Target, a MaoC-like domain-containing protein from Actinomycetota: MNTSTVKVGDELTPMSWQTGLANWNRYAAVNDEFVPIHMDDEAGCEAGFDSAFGMGNLQWSYLHNVLRRWLGGSGRILKLSCQFRSPNTRGMTVTARGAVTAVDDSGDGRRVSLDVWTEDQAGRPLAKGAAEVLLD

Starting binder: GRRRLRVVFDFAGDARDNREFRRQVARLFNRVMTELMRLPGVTARHLLPIELIMQEPAADLPPGTVRVTVEADVP

Predicted complex (target, then binder):
């Protein structure tokens, strides 16, 4: 990207994933994260949900991916946070999005603040959060 | 919204796209969740909304360390 043209209102290019037990099980195997609530409907129900559901860390990773793709080699992530608002259930198409909310040039470099979130195919939010980056 | 659980990871070093750091975060987060759910009357749904934060520390940490801070509203 051209760091000098970044402005409030800029939208990140979205990224999407098909989600369900297959991709959750792949994530679990890669990350050694075998937790019953993500694999077994009965465990999910015992935890207070309607079924097994996807990992919160996976939602955070989707936000990291959309942010990193936008940055490329042009800066570093100072902070990435989110709240998990609703579970990722099987069959959802999850889309990660973001938008620039502030640009601050007063320090050593250009600091950019963003809103970031994931949503399902109906636009219902799953994770909502914020990021701060420092551009080169 | 009312925050039930906030977990902050302060990383000393480059936390950009390091798979090993992501795996360590996942393991630590799962340990936190497991210990909280051992408390009487606590389930994962009880802890929603959950806030997860990854950030560079405000103060120096030894290289290769992760500081984890947990804040929870419990009944």
């Amino acid at each position: 990207m051209n760091t000098s043209t970044v402005k409030v209102g800029d939208e990140l290019t979205p990224m999407s994933w098909q989600t369900g037990l297959a991709n959750w099980n792949r994530y679990a195997a890669v990350n050694d994260e075998f937790v019953p609530i993500h694999m077994d409907d009965e465990a999910g129900c015992e935890a207070g949900f309607d079924s097994a559901f996807g990992m919160g860390n996976l939602q955070w990773s989707y936000l990291h991916n959309v942010l990193r793709r936008w940055l490329g080699g042009s800066g570093r992530i100072l902070k990435l946070s989110c709240q998990f608002r609703s579970p990722n259930t099987r069959g959802m198409t999850v889309t990660a999005r973001g938008a620039v909310t502030a640009v601050d040039d007063s320090g050593d470099g250009r600091r950019v603040s963003l809103d970031v979130w994931t949503e399902d195919q109906a636009g219902r939010p799953l994770a909502k959060g914020a990021a701060e980056v420092l551009l080169d | 919204g009312r925050r039930r659980l906030r977990v902050v990871f302060d990383f000393a070093g480059d936390a950009r796209d390091n798979r090993e750091f992501r795996r360590q975060v996942a393991r630590l987060f799962n340990r936190v969740m497991t210990e909280l759910m051992r408390l009487p009357g606590v389930t994962a749904r009880h802890l929603l909304p959950i806030e997860l934060i990854m950030q560079e520390p405000a103060a120096d940490l030894p290289p290769g360390t992760v500081r984890v801070t947990v804040e929870a509203d419990v009944p």

All structures and binding changes described here were computed, and none was measured.

## Round 1

The binder received T to K at position 43 and E to M at position 56. T43 had hydrogen-bonded to the backbone of target A47, and E56 had formed a salt bridge with target R76. The variant was predicted to bind about as strongly as the starting design, which remained the parent sequence. Both interactions disappeared, although M56 kept a backbone hydrogen bond to target L78, suggesting that neither was essential.

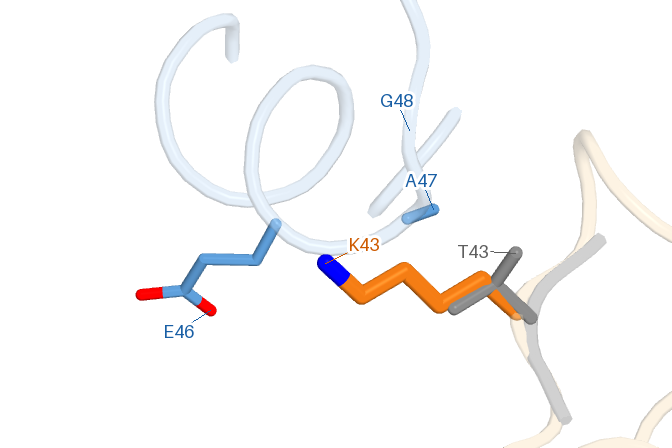
T to K at position 43 near target E46, A47 and G48, with the old side chain gray, the new one orange and target residues blue. In every panel, a dashed line is a polar contact in that particular model; the text follows the consensus of the predictions, so the two can differ.

## Round 2

The substitutions were A to Q at position 15, R to T at 22 and Q to F at 55. A15 and R22 had grazed the target helix bearing H64, and Q55 had rested on target K79. Against the parent sequence, predicted binding was far worse. No reliable pose emerged, so the cause could not be assigned.

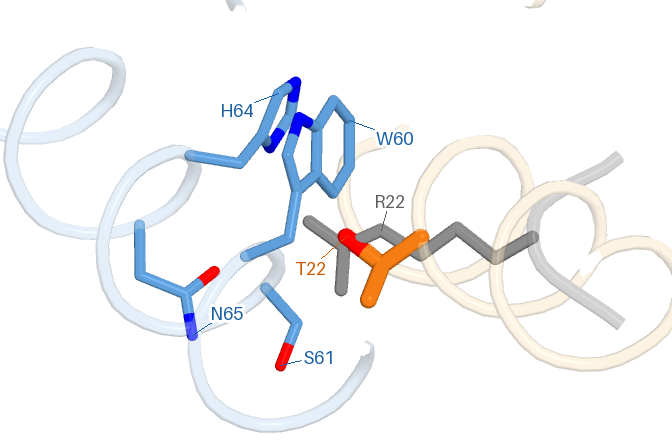
R to T at position 22, with target W60, S61, H64 and N65.

## Round 3

The only substitution was E to L at position 51, a strand residue lying against target Q83. Predicted affinity fell. The complex could not be modelled with confidence, but a hydrophobic side chain may be a poor neighbor for this polar glutamine.

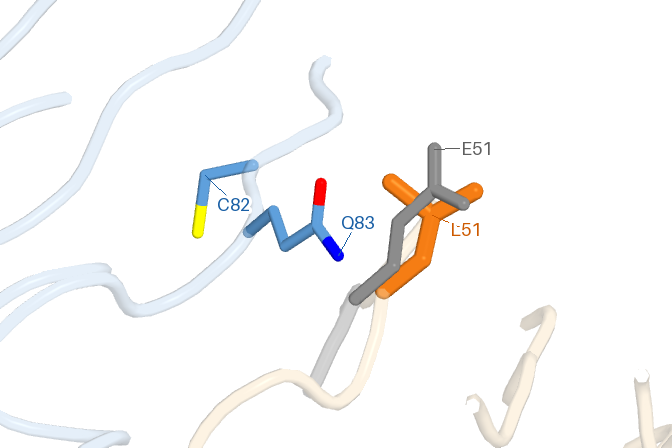
E to L at position 51, with target C82 and Q83.

## Round 4

This round combined A to N at position 26, E to Q at 51 and L to M at 52. A26 had made only marginal contact, E51 had touched target Q83, and L52 had lain against target W60 and F84. The substitutions left predicted binding essentially as it was and were not kept. N26 hydrogen-bonded to target Y27, E33 and N57, Q51 drew back, and M52 preserved the aromatic contacts. Added hydrogen bonds thus brought no net gain, perhaps because burying polar groups costs them their bonds to water.

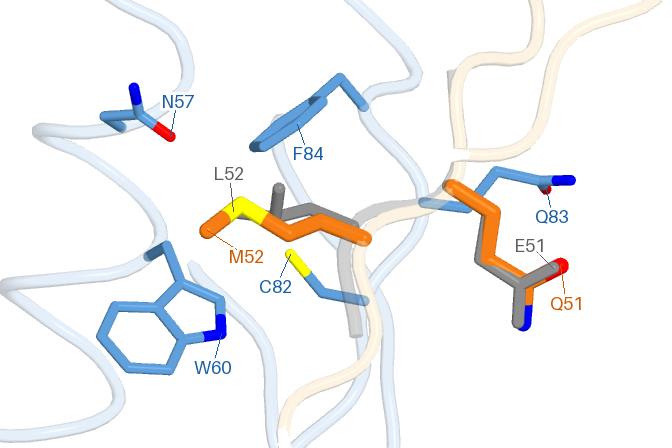
L to M at position 52 and E to Q at 51, with target N57, W60, C82, Q83 and F84.

## Round 5

The substitution was E to Q at position 56, where the glutamate had paired with target R76 and contacted target L78. The predicted effect was favorable, and the variant became the parent sequence. Q56 gave up the salt bridge but retained the backbone bond to L78, while binder F29 and L48 reached target F84. Better seating elsewhere may have helped, although round 1 had also brought L48 to F84 without a gain.

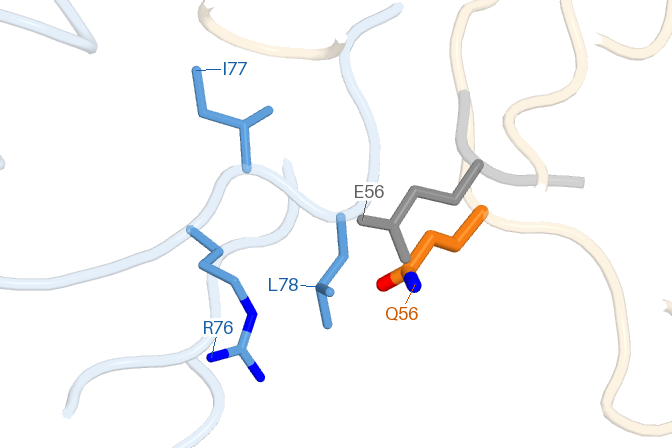
E to Q at position 56, with target R76, I77 and L78.

## Round 6

The substitutions were R to L at position 22, A to R at 44 and L to A at 61. R22 had touched target H64 and hydrogen-bonded to target N65, A44 had skimmed target F49, and L61 had no lasting contact. The sequence was predicted to bind more tightly and became the new parent. L22 settled against target W60 and H64, plausibly a better match for their rings. R44 took over contacts with target A47, G48 and F49 from binder R45. The individual contributions were not separated.

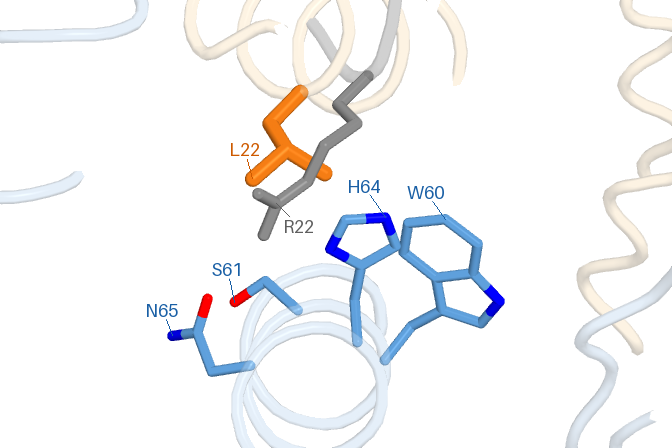
R to L at position 22, with target W60, S61, H64 and N65.

## Round 7

The binder received L to S at position 22 and M to Y at 54. Both original residues had touched target W60, and M54 had also touched target I77. The variant was predicted to bind far less strongly than the parent. Y54 kept its contacts, but S22 made no stable ones and binder V25 left W60. Uncovering the tryptophan was a likely cause, though the bulkier tyrosine may have contributed.

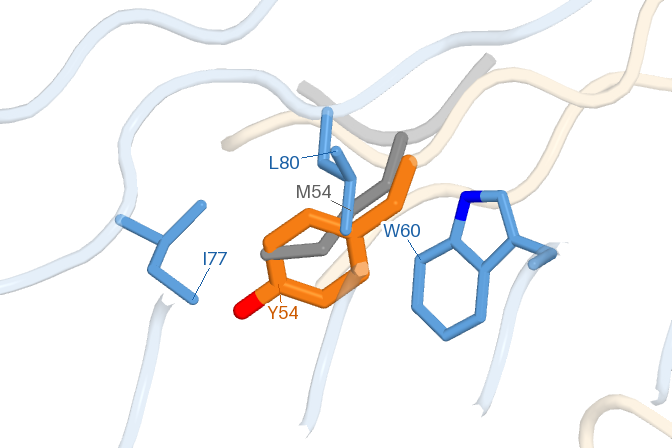
M to Y at position 54, with target W60, I77 and L80.

## Round 8

The substitutions were R to K at position 27, which had brushed target V30 and N31, and M to L at 54, which had lain against target W60 and I77. Computed binding came out far below that of the parent, with no dependable pose. Together with round 7, this hinted that position 54 needed methionine's flexible, unbranched chain, but neither round isolated it.

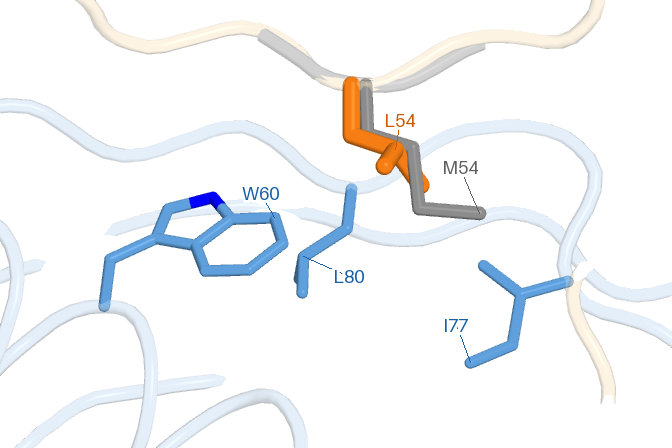
M to L at position 54, with target W60, I77 and L80.

## Round 9

This round combined P to D at position 49, I to R at 53 and Q to E at 55. The P49 backbone had hydrogen-bonded to target Q83, while I53 and Q55 had touched target S81 and K79, respectively. Predicted affinity rose, and all three substitutions were carried forward. D49 and R53 retained the earlier contacts, E55 loosened, and binder M54 gained contact with target L80. Charged residues may suit this polar face of the target strand, but the contacts offered no clear explanation.

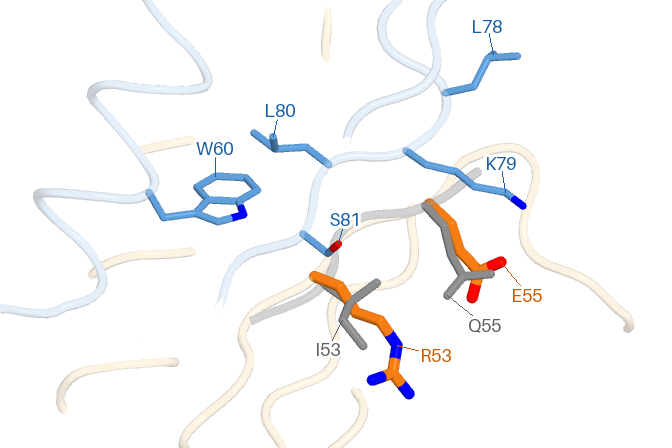
I to R at position 53 and Q to E at 55, with target W60, L78, K79, L80 and S81.

## Round 10

The substitutions were M to F at position 33, which had grazed target V35 and I37, and L to V at 52, which had rested on target N57 and W60. Together they weakened predicted binding. F33 reached target I37, H38 and F53, while V52 touched target W60 and F84 but no longer N57. Binder I50 lost F84, so the new ring or the shorter valine may have shifted the fit.

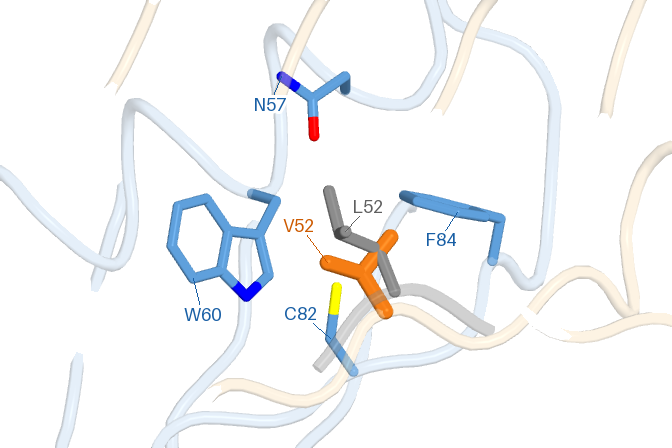
L to V at position 52, with target N57, W60, C82 and F84.

## Round 11

The binder received F to L at position 21 and L to K at 52, both at sites that had touched target W60. The predicted effect was strongly detrimental. L21 lost its contact, and binder L22 came away from target W60 and H64. K52 hydrogen-bonded to target N57 but placed a charge beside W60 and F84, probably a poor exchange for hydrophobic packing.

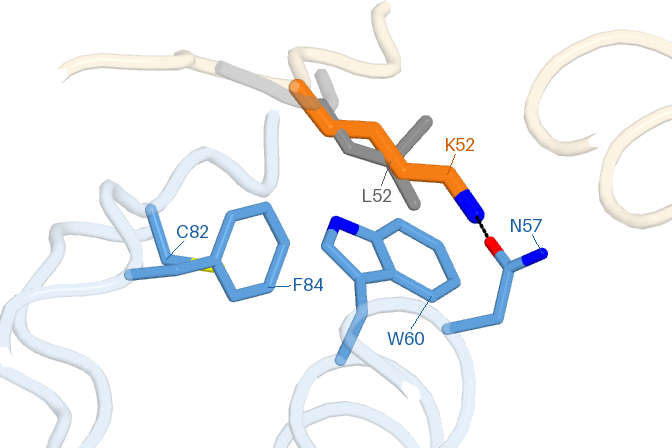
L to K at position 52, with target N57, W60, C82 and F84.

## Round 12

The substitutions were F to M at position 29, D to A at 49 and E to S at 51. F29 had contacted target G56, N57 and F84, and the other two had contacted target Q83. Modelled binding was about as tight as before, and the parent was retained. M29 still reached N57 and F84. A49 and S51 made only faint contact, but new backbone hydrogen bonds from binder L48 and I50 may have compensated.

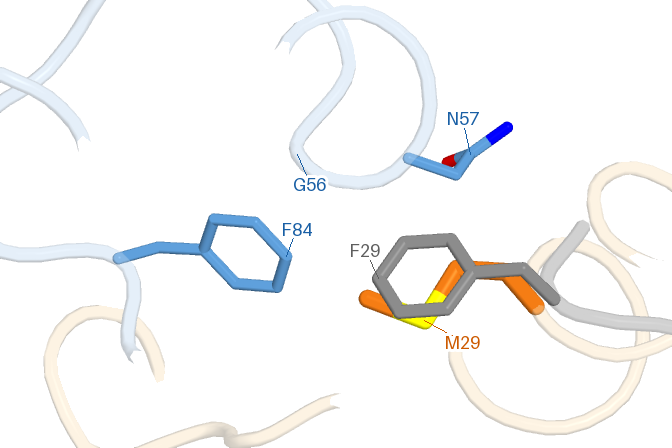
F to M at position 29, with target G56, N57 and F84.

## Round 13

This round combined F to L at position 21, V to L at 25 and R to A at 44. F21 and V25 had covered target W60, and R44 had engaged target A47, G48 and F49. The variant was predicted to bind less strongly than the parent. L25 stayed on W60, but L21 again fell short and A44 kept only F49. Either loss could have accounted for the decline.

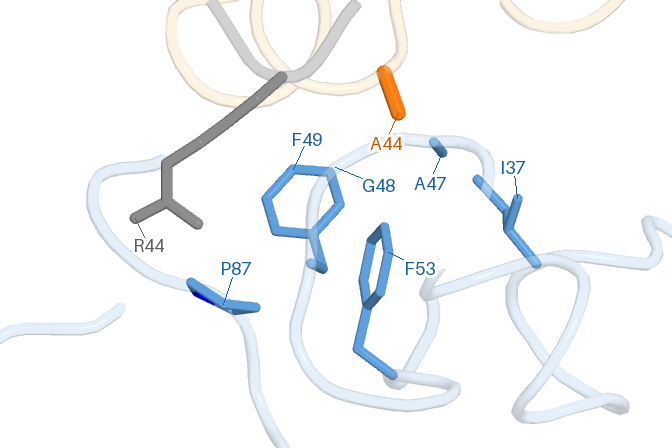
R to A at position 44, with target I37, A47, G48, F49, F53 and P87.

## Round 14

The substitutions were V to I at position 25, R to Q at 27 and D to E at 49. The original residues had contacted target W60, the backbone of target N31, and target Q83, respectively. The variant compared unfavorably with the parent in predicted binding. I25 and E49 preserved their contacts, whereas Q27 lost the hydrogen bond to N31, possibly for lack of reach. Binder M54 also left target L80.

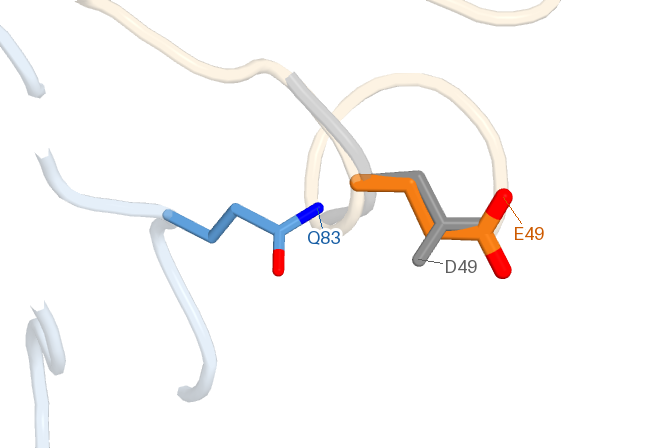
D to E at position 49, with target Q83.

## Round 15

The binder received F to Q at position 29, L to G at 48 and L to I at 52. F29 had touched target G56, N57 and F84; L48, target F49, F84, R85 and S86; and L52, target N57 and W60. Predicted affinity fell. Q29 retained only N57, G48 had no persistent contact, and I52 touched W60 and F84, while binder F21 and L22 left W60. Reduced hydrophobic burial was the likely reason.

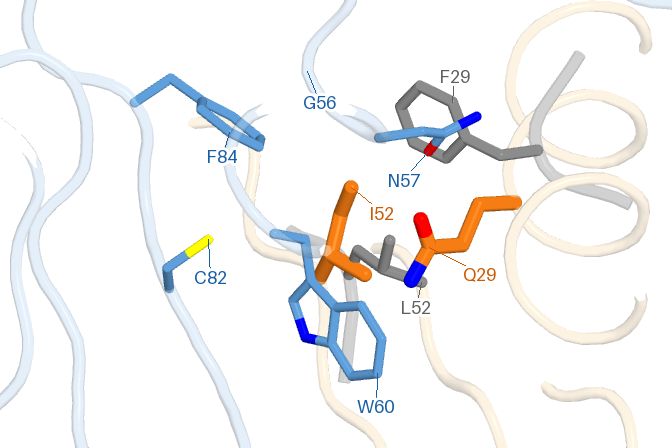
L to I at position 52 and F to Q at 29, with target G56, N57, W60, C82 and F84.

## Round 16

The only substitution was E to Y at position 55, which had lightly touched target L78 and K79. It weakened predicted binding. Y55 made no closer contact, binder M54 left target L80, and binder Q56 lost hydrogen bonds to target R76 and I77. The ring may have unsettled the end of the strand, and any attraction between glutamate and K79 was forfeited.

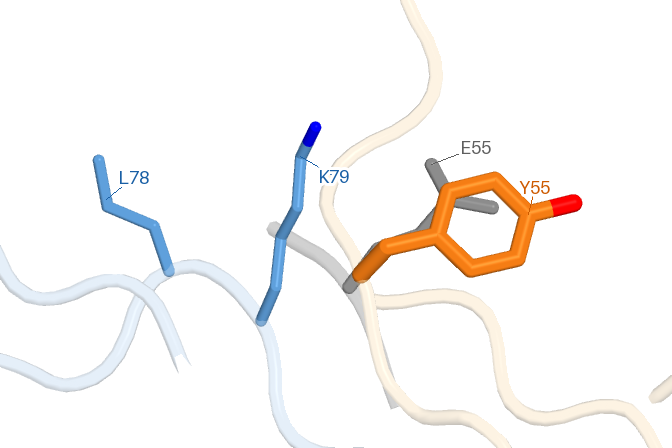
E to Y at position 55, with target L78 and K79.

## Round 17

The substitutions were F to H at position 29, which had lain against target G56, N57 and F84, and M to E at 33, which had skimmed target V35 and I37. The predicted effect was favorable, and this variant became the parent. H29 stayed against G56 and N57 and hydrogen-bonded to the backbone and side chain of N57, while E33 hydrogen-bonded to target H38. Both apparently supplied partners for polar groups that the hydrophobic residues could not satisfy, although neither was tested alone.

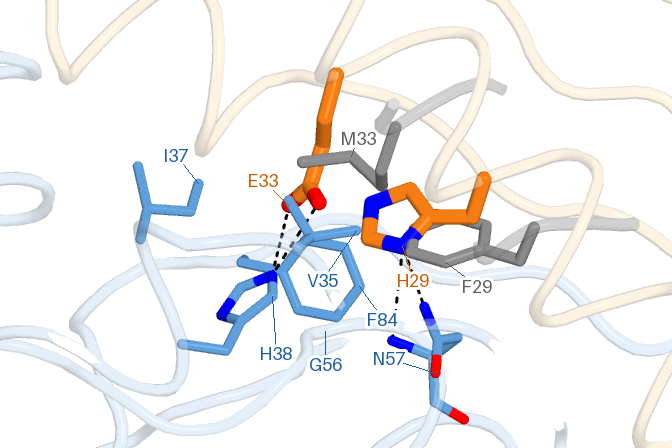
F to H at position 29 and M to E at 33, with target V35, I37, H38, G56, N57 and F84.

## Round 18

The binder received F to Q at position 21, which had rested on target W60, and E to D at 33, which had bonded to target H38. The sequence was predicted to bind more loosely than the parent. Q21 exchanged W60 for a hydrogen bond to target H64, and D33 lost H38, probably because it was too short.

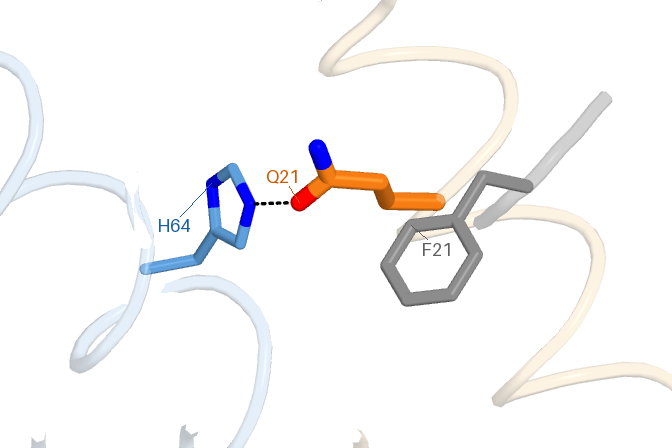
F to Q at position 21 near target H64, with the old binder laid onto the new pose.

## Final design and target preferences

The best design was the round 17 variant, which carried the substitutions from rounds 5, 6, 9 and 17. It had a confidently modelled interface and was predicted to bind far better than the starting design.

Final sequence: GRRRLRVVFDFAGDARDNREFLRQVARLHNRVETELMRLPGVTRRHLLDIELRMEQPAADAPPGTVRVTVEADVP

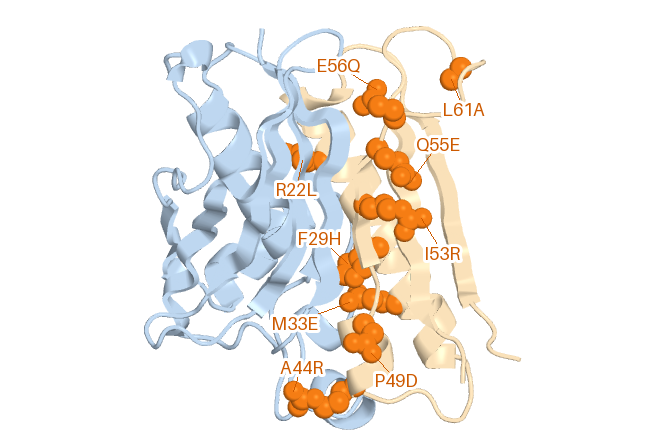
The whole final complex, with the target pale blue, the binder pale orange and side chains that differ from the start as orange spheres.

The predictions favored hydrophobic cover for target W60, supplied by binder F21, L22, V25, L52 and M54. Binder L48 and L52 contacted target F84, and R44, L47 and L48 surrounded target F49. Backbone hydrogen bonds from binder positions 48, 52 and 54 to target F84, C82 and L80 anchored the binder along the target strand.

Polar side chains were favored at binder positions 51, 53 and 55, facing target Q83, S81 and K79, and neutral glutamine was preferred to glutamate at 56. On the binder's first helix, the predictions favored histidine at 29 for target N57 together with glutamate at 33 for target H38.

The predictions argued against leucine at 51 and tyrosine at 55, each tested alone. On the weaker evidence of combined substitutions, they also disfavored replacing F21 or M54, small polar residues at 22, a charge or β-branching at 52, and shorter side chains at 33, 44 and 48.